# Substitutions at the interface of a minibinder and a Mor family protein

The target was a Mor transcription activator family protein from Candidatus Accumulibacter.

Target sequence: MLPRFEDLDPETSNLVESFLPASALEMVRLIGLQAALLLIEHFGGTEVHFIREKETCFPRDFLALAKVIGTEKAAILAREYPEADRMYVPRCLKAMNALRNREIMALADKMIREKSRWKVYIDLARQYGTSTRTIQGILNGKGKRA

Starting binder sequence: SKEDEELIDLLLELDEYVEGDEYSEEALKVAERIAKIMSPDGAFDDLLERVKKRIEEVKKKIAEQKQ

Computed backbone of the complex, before any changes:
């Protein structure tokens, strides 16, 4: 698997941030863009619960969060969302689709040098868990739909 | 990171001791190791306070067992 979101260029980073809602931009401010995107990818559309149960030393979802973004960044979020609060993680579909589409386009440009276009569609569809129609739409539309 | 992986493992182990109501020297060692890892980084201040409270609770229970 490719490293997730580690080497985004400034133009891609600016585009993605332009699609993020205010709550996601606050996450970017707190833990950085890469960690925020990992958070959105793994937890998007759900709530992270920072309730500190009396029987434990740490918030309920702390370990699940730490496994994705690391213990330090998880601790930063837990501190900023006091006891009993829930942190809703937005799906950010426009931003995440834009990232995925750019990644697909870049991979396709490399793959077409070695394979037929149809084999490229099949391989990318399998890699991204989608249909060849979706891949074809992305590549022929050059990512215009988020 | 290696230290981050160690901390996650220790937190899982501490949770098992807490769930099992275990007040042992082994539980104390785990909690003290967690506190040592957390103490230099202010991001952990809230969590560290809770770990320190657990350490004192375990010490109290061990001392009571010796009476």
């Amino acid at each position: 698997m490719l490293p997730r979101f580690e080497d985004l260029d400034p133009e891609t980073s600016n585009l993605v941030e332009s699609f993020l809602p205010a709550s996601a931009l606050e996450m970017v401010r707190l833990i950085g863009l890469q960690a925020a995107l990992l958070l959105i990818e793994h937890f998007g559309g759900t709530e992270v619960h920072f309730i500190r149960e009396k029987e434990t030393c740490f918030p309920r979802d702390f370990l699940a969060l730490a496994k994705v973004i690391g213990t330090e960044k998880a601790a930063i979020l837990a501190r900023e969302y006091p006891e009993a609060d829930r942190m809703y993680v937005p799906r950010c579909l426009k931003a995440m689709n834009a990232l995925r589409n750019r990644e697909i386009m870049a991979l396709a440009d490399k793959m077409i040098r070695e394979k037929s276009r149809w084999k490229v569609y099949i391989d990318l569809a399998r890699q991204y868990g989608t249909s060849t129609r979706t891949i074809q739409g992305i590549l022929n539309g050059k990512g215009k739909r988020a | 990171s290696k230290e981050d992986e160690e901390l996650i493992d220790l937190l899982l182990e501490l949770d098992e001791y807490v769930e099992g109501d275990e007040y042992s020297e082994e539980a104390l060692k785990v909690a003290e190791r967690i506190a040592k890892i957390m103490s230099p980084d202010g991001a952990f201040d809230d969590l560290l306070e809770r770990v320190k409270k657990r350490i004192e609770e375990v010490k109290k229970k061990i001392a009571e067992q010796k009476q």

All structures here were predicted by computation, and all outcomes were calculated from their interfaces, not measured.

## Helix 1 and helix 3 around the target's Phe58

The first step combined D15P and L47M, and the variant scored far below the starting design, which remained the template. The binder's Asp15, in helix 1, had rested on the target's Phe58, and its Leu47, in helix 3, on the target's Phe58 and Phe62. The variant could not be placed reliably on the target. Proline lacks the backbone NH that a helix needs, making it a likely culprit, but neither substitution was tested alone.

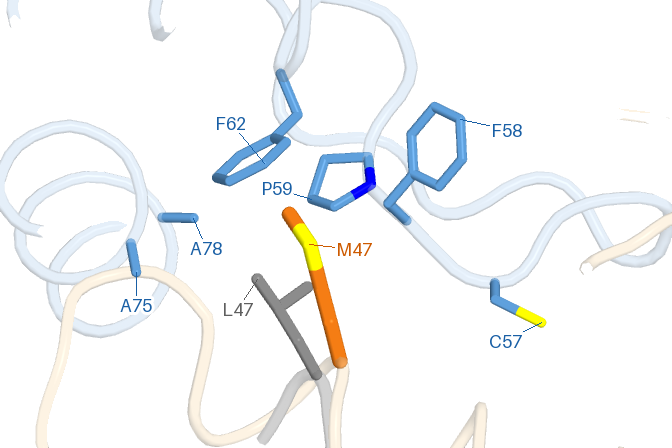
L47M, with the variant laid onto the earlier pose, showing the old side chain in gray, the new one in orange and target residues, including Phe58 and Phe62, in blue. The close-ups each come from a single predicted structure, whose polar contacts are dashed; some don't hold up in repeat predictions, and the text doesn't count them.

With L14H alone, predicted binding was much weaker, and the substitution was dropped. Leu14, in the binder's helix 1, had only grazed the target's Cys57. The histidine found no consistent partner, and the binder docked differently. Losing so marginal a contact hardly explains the result, which may instead reflect the change of pose.

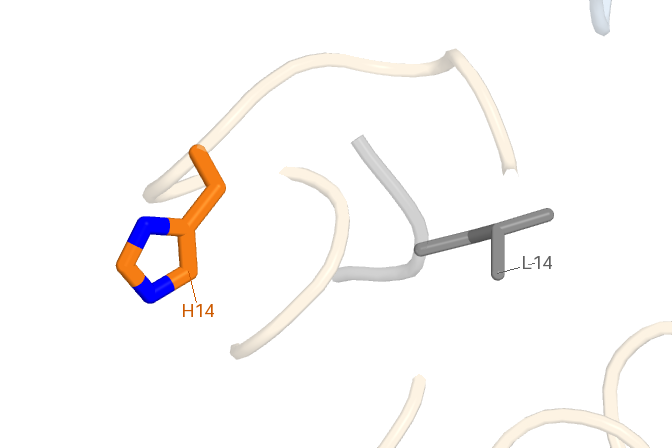
L14H, with the old binder laid onto the new pose and no target residue near enough to be drawn.

## The binder loop before helix 3

G42P was predicted to be advantageous, and this variant became the template. The backbone of the binder's Gly42 had formed a hydrogen bond with the target's Arg79, whereas proline only brushed that residue, so the contacts do not account for the gain. Because glycine is flexible and proline is constrained, the substitution may have steadied the loop in a useful shape.

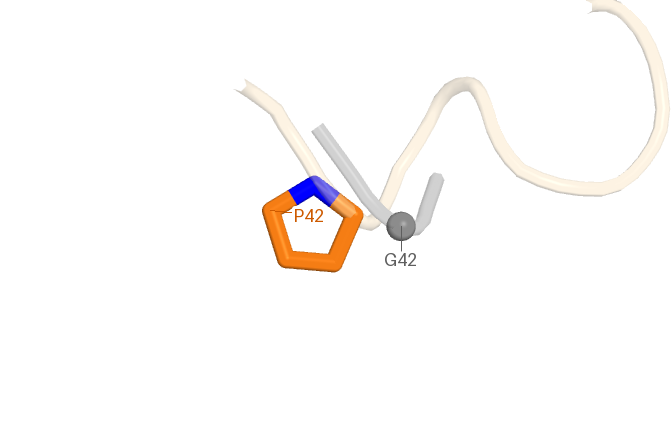
G42P, with no target residue close enough to appear.

F44N, in the same loop, gave what was expected to be a far weaker binder and was not kept. The binder's Phe44 had lain against Thr71, Glu72 and Ala75 on a target helix; with asparagine, no dependable pose emerged. A small polar amide probably could not replace the broad nonpolar surface that the ring offered to this helix.

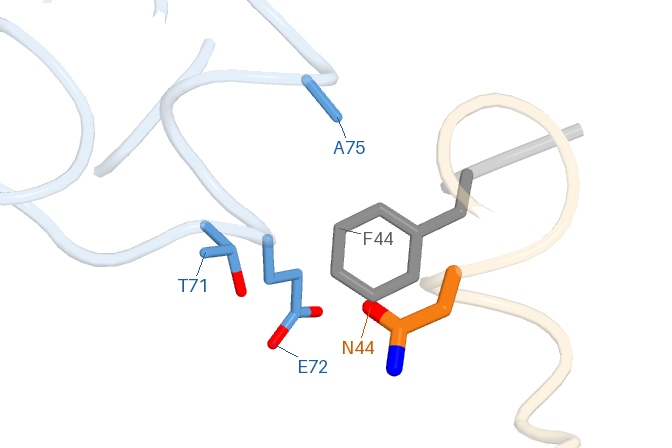
F44N beside the target's Thr71, Glu72 and Ala75.

## The target loop from Lys54 to Pro59

The pair V18E and L47K scored far below the template and was discarded. Val18, in the binder's helix 1, had made only glancing contact with the target's Cys57, but Leu47 had sat among the target's Phe58, Pro59, Phe62 and Ala75. The variant's position was too uncertain to assign new contacts. Burying a charged lysine in that nonpolar patch would probably be costly, although the glutamate may have contributed.

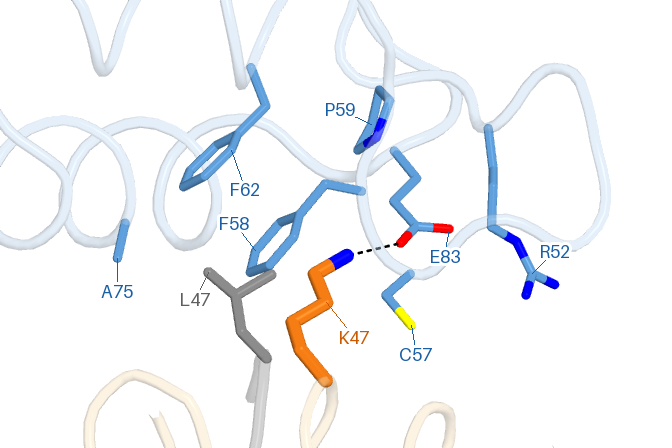
L47K with nearby target residues, including Phe58, Pro59, Phe62 and Ala75.

The next step paired L14H with D15N, and the variant was predicted to bind more tightly, so both were carried forward. In the template, the binder's Leu14 had leaned on the target's Phe58, while Asp15 had scarcely reached the target's Phe58 and Leu63. His14 kept the Phe58 contact and added a hydrogen bond to the target backbone at Thr56. Asn15 settled against the target's Cys57 and Phe58 and hydrogen-bonded to the Phe58 backbone. The binder's Val18 also gained packing against the target's Lys54 and Cys57, with a backbone hydrogen bond to the lysine.

Loops often leave backbone groups free for polar side chains to pair with, which may explain the gain. Since L14H alone had scored far below the starting design, its effect apparently depended on Asn15, Pro42 or both.

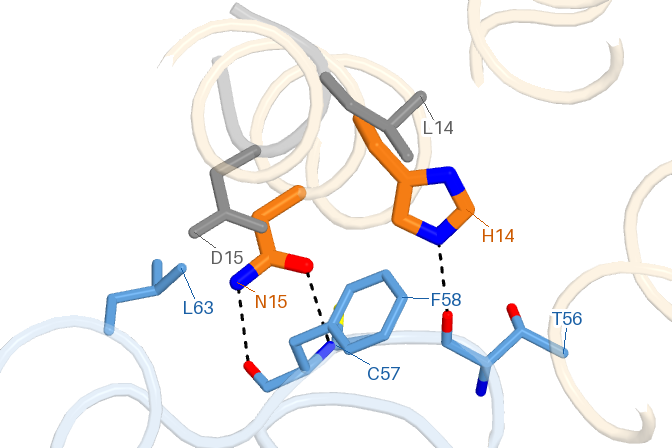
D15N and L14H alongside the target's Thr56, Cys57, Phe58 and Leu63.

When V18M and D21E were made together, predicted binding was weaker, and neither was retained. The binder's Met18 lay against the target's Thr56 and Cys57 but gave up valine's contacts with Lys54. In the loop after helix 1, the binder's Asp21 had formed a salt bridge with that lysine, whereas Glu21 had no lasting partner. The binder also lost the hydrogen bond from His14 to the target's Thr56 and a salt bridge from Lys53 to the target's Glu55. The longer side chains may have disturbed the fit along this loop.

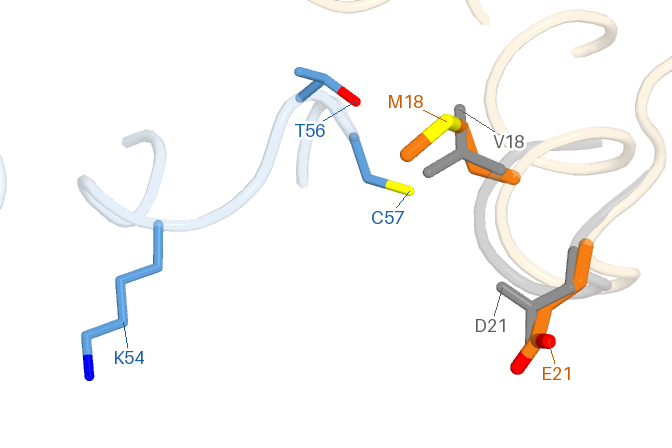
V18M and D21E near the target's Lys54, Thr56 and Cys57.

L47Y with R50L, both in helix 3, scored above the template and replaced it. The binder's Tyr47 kept leucine's contacts with the target's Phe58, Phe62 and Ala75 and also reached Pro59 and Ala78. The binder's Arg50 had made a salt bridge with the target's Glu83 and a hydrogen bond to its Glu55 backbone, but had also pressed against its positively charged Arg52. Leu50 instead covered the target's Thr56, Cys57 and Phe58.

Elsewhere, the binder's Ile34 met the target's Phe58, and Val18 gained contact with the target's Thr56 while losing its hydrogen bond to Lys54. Fuller nonpolar packing and relief of charge repulsion were both plausible causes, and the pairing left their shares unresolved.

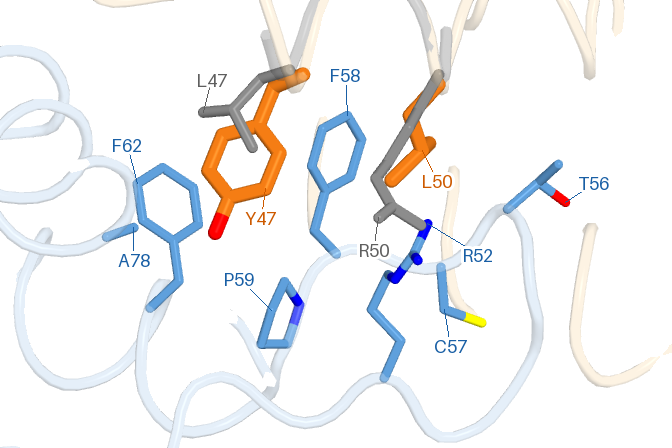
L47Y and R50L among target residues including Arg52, Phe58, Pro59, Phe62 and Ala78.

## The target helices around Leu63 and Thr71

L11M was predicted to be tolerated, with no clear gain, so the template stayed as it was. Like leucine, methionine at this helix 1 position touched the target's Phe58, Phe62 and Leu63, although the binder's Val18 lost contact with the target's Thr56. Either nonpolar side chain seemed able to fill the space.

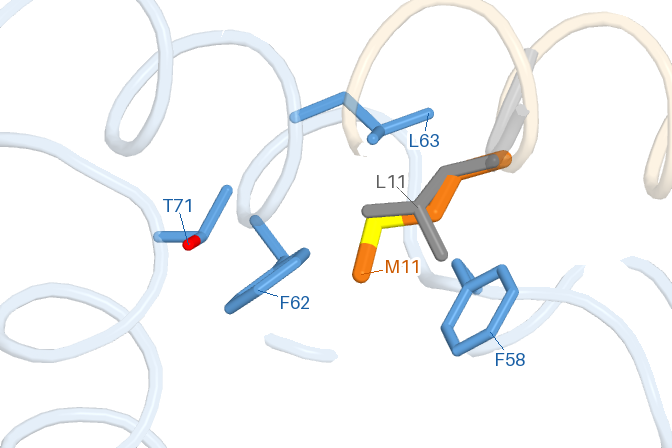
L11M facing the target's Phe58, Phe62, Leu63 and Thr71.

Combining L11M with L12E left predicted binding about the same, and the pair was not adopted. The binder's Met11 behaved as before. Its Leu12 had only skimmed the target's Leu63 and Lys67, whereas Glu12 formed a salt bridge with that lysine. Surface salt bridges often add little because water already solvates both charges well, which may have been the case here.

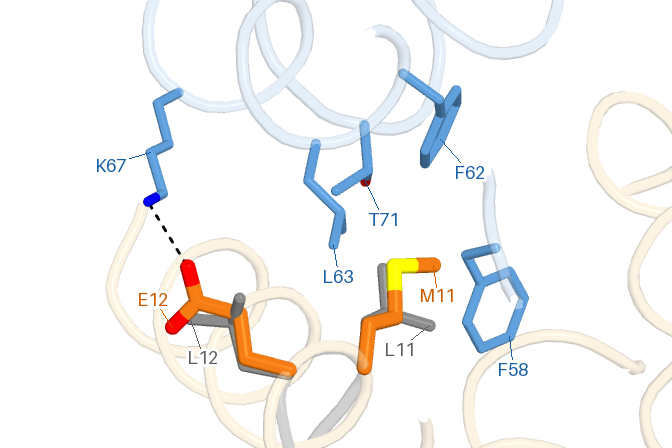
L11M and L12E with the target's Phe58, Phe62, Leu63, Lys67 and Thr71.

D4T together with F44S was predicted to be severely damaging and was set aside. Asp4, early in the binder's helix 1, had nestled against the target's Gly70 and Thr71, hydrogen-bonding to the threonine's side chain and backbone. The binder's Phe44 had covered the target's Thr71, Glu72 and Ala75. No trustworthy pose was found for the variant. The resemblance to F44N suggested that losing the ring mattered, though an effect of D4T could not be excluded.

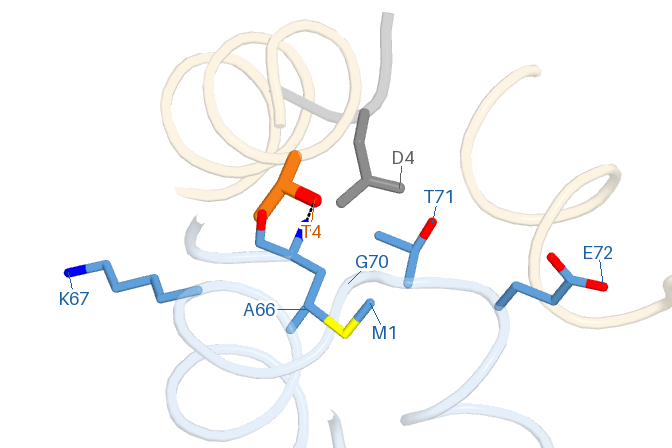
D4T near target residues including Gly70, Thr71 and Glu72.

## The edges of the interface

A variant carrying L12E and D41S scored level with the template and did not replace it. The binder's Glu12 again paired with the target's Lys67. In the binder loop, Asp41 had sat against the target's similarly charged Glu72, and Ser41 made a hydrogen bond to it instead. Both changes looked chemically favorable, but these contacts may have been too exposed to water to matter much.

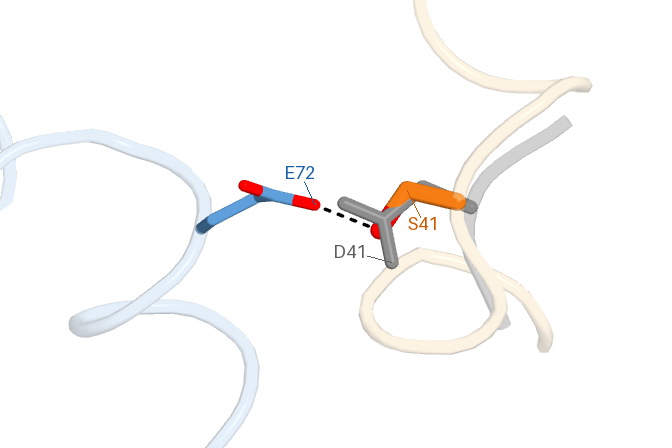
D41S next to the target's Glu72.

With V18M on its own, the design was predicted to bind more weakly, so valine stayed. The binder's Val18 had fitted against the target's Lys54, Thr56 and Cys57; methionine packed only against Cys57, though its backbone hydrogen-bonded to Lys54. The binder's Asp21 lost its salt bridge, its Leu50 and Lys53 lost contacts with the target loop, and its Glu19 came near the like charge of the target's Glu53. V18M could therefore have been enough to explain the earlier decline with D21E, perhaps because compact valine let its neighbors sit better.

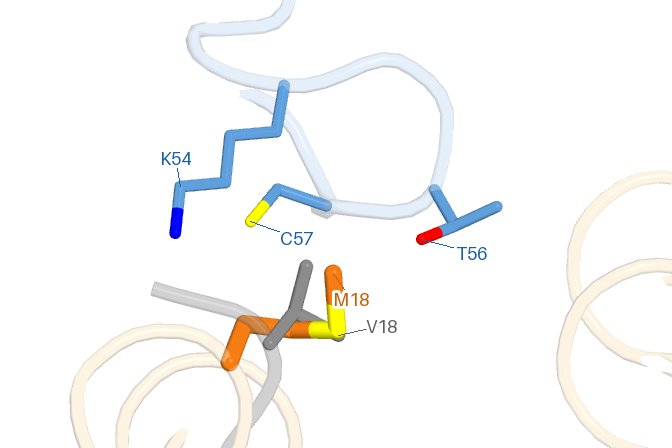
V18M beside the target's Lys54, Thr56 and Cys57.

E19S with D41S made no appreciable difference to predicted binding, and neither was carried forward. The binder's Glu19, at the end of helix 1, had only lightly touched the target's Glu53, Lys54, Cys57 and Arg60. Ser19 formed a backbone hydrogen bond with the target's Lys54, and Ser41 again bonded to the target's Glu72, while the binder's Leu50 lost contact with Cys57. These changes may have been minor or may have offset one another.

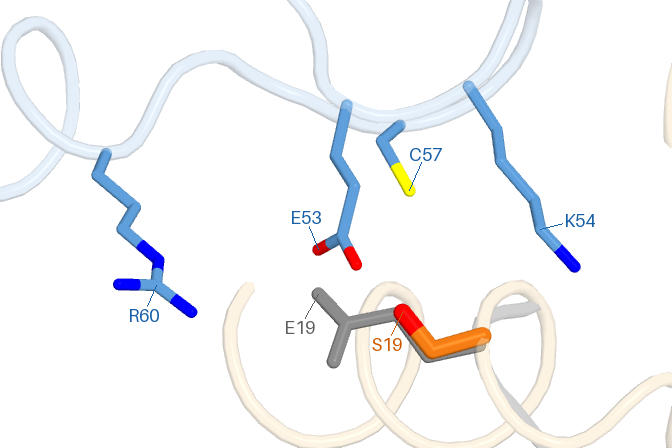
E19S with the target's Glu53, Lys54, Cys57 and Arg60.

D4H and R54Y together were predicted to be tolerated, leaving the template unchanged. The binder's His4 lost aspartate's hydrogen bonds and merely brushed the target's Thr71 and Glu72. In helix 3, Tyr54 rested on the target's Thr56 as arginine had, while the binder's Leu50 and Lys53 lost some packing against that loop. The hydrogen bonds of Asp4 thus appeared dispensable, unless the tyrosine compensated for them.

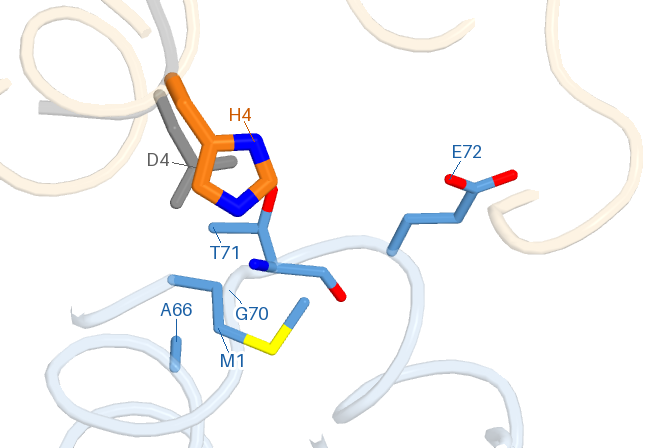
D4H near target residues including Gly70, Thr71 and Glu72.

## The nonpolar surface around the target's Phe62 and Ala75

L11K with F44V produced what was expected to be a much weaker binder, and the template was retained. The binder's Lys11 still reached the target's Phe58 and Leu63 but lost leucine's contact with Phe62. Val44 made only faint contact with the target's Thr71 and Ala75, where phenylalanine had packed. The binder's Asp4 and Leu7 also lost their packing around the target's Thr71. A charge in a nonpolar site, a smaller side chain in the loop, or both could have loosened this side of the interface.

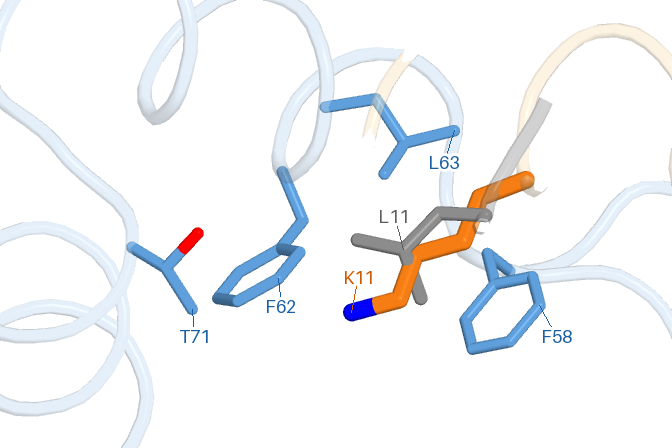
L11K facing the target's Phe58, Phe62, Leu63 and Thr71.

## The whole interface

The best design carried L14H, D15N, G42P, L47Y and R50L. It scored far above the starting design, and its interface was predicted with confidence.

Final binder sequence: SKEDEELIDLLLEHNEYVEGDEYSEEALKVAERIAKIMSPDPAFDDYLELVKKRIEEVKKKIAEQKQ

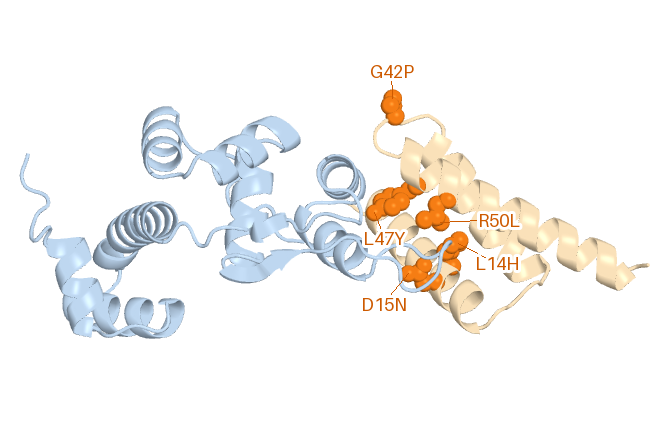
The final complex, with the target in pale blue, the binder in pale orange and the side chains that differ from the start as orange spheres.

The predictions favored a binder that covered the target's Phe58, Phe62 and their neighbors with nonpolar or aromatic side chains: leucine or methionine at position 11, and Tyr47 together with Leu50. They also favored Phe44 against the target's Thr71, Glu72 and Ala75, with proline nearby at binder position 42. Along the target loop, the preferred arrangement was the binder's His14 and Asn15 together, hydrogen-bonding to the target backbone, beside a compact Val18 and an Asp21 paired with the target's Lys54.

The predictions argued against methionine at binder position 18 and against small or polar replacements for Phe44. Proline at 15, glutamate at 18 and lysine at 11 or 47 also looked best avoided, although each was tested only in a pair. New salt bridges or hydrogen bonds from binder positions 12, 19 and 41 brought no predicted advantage.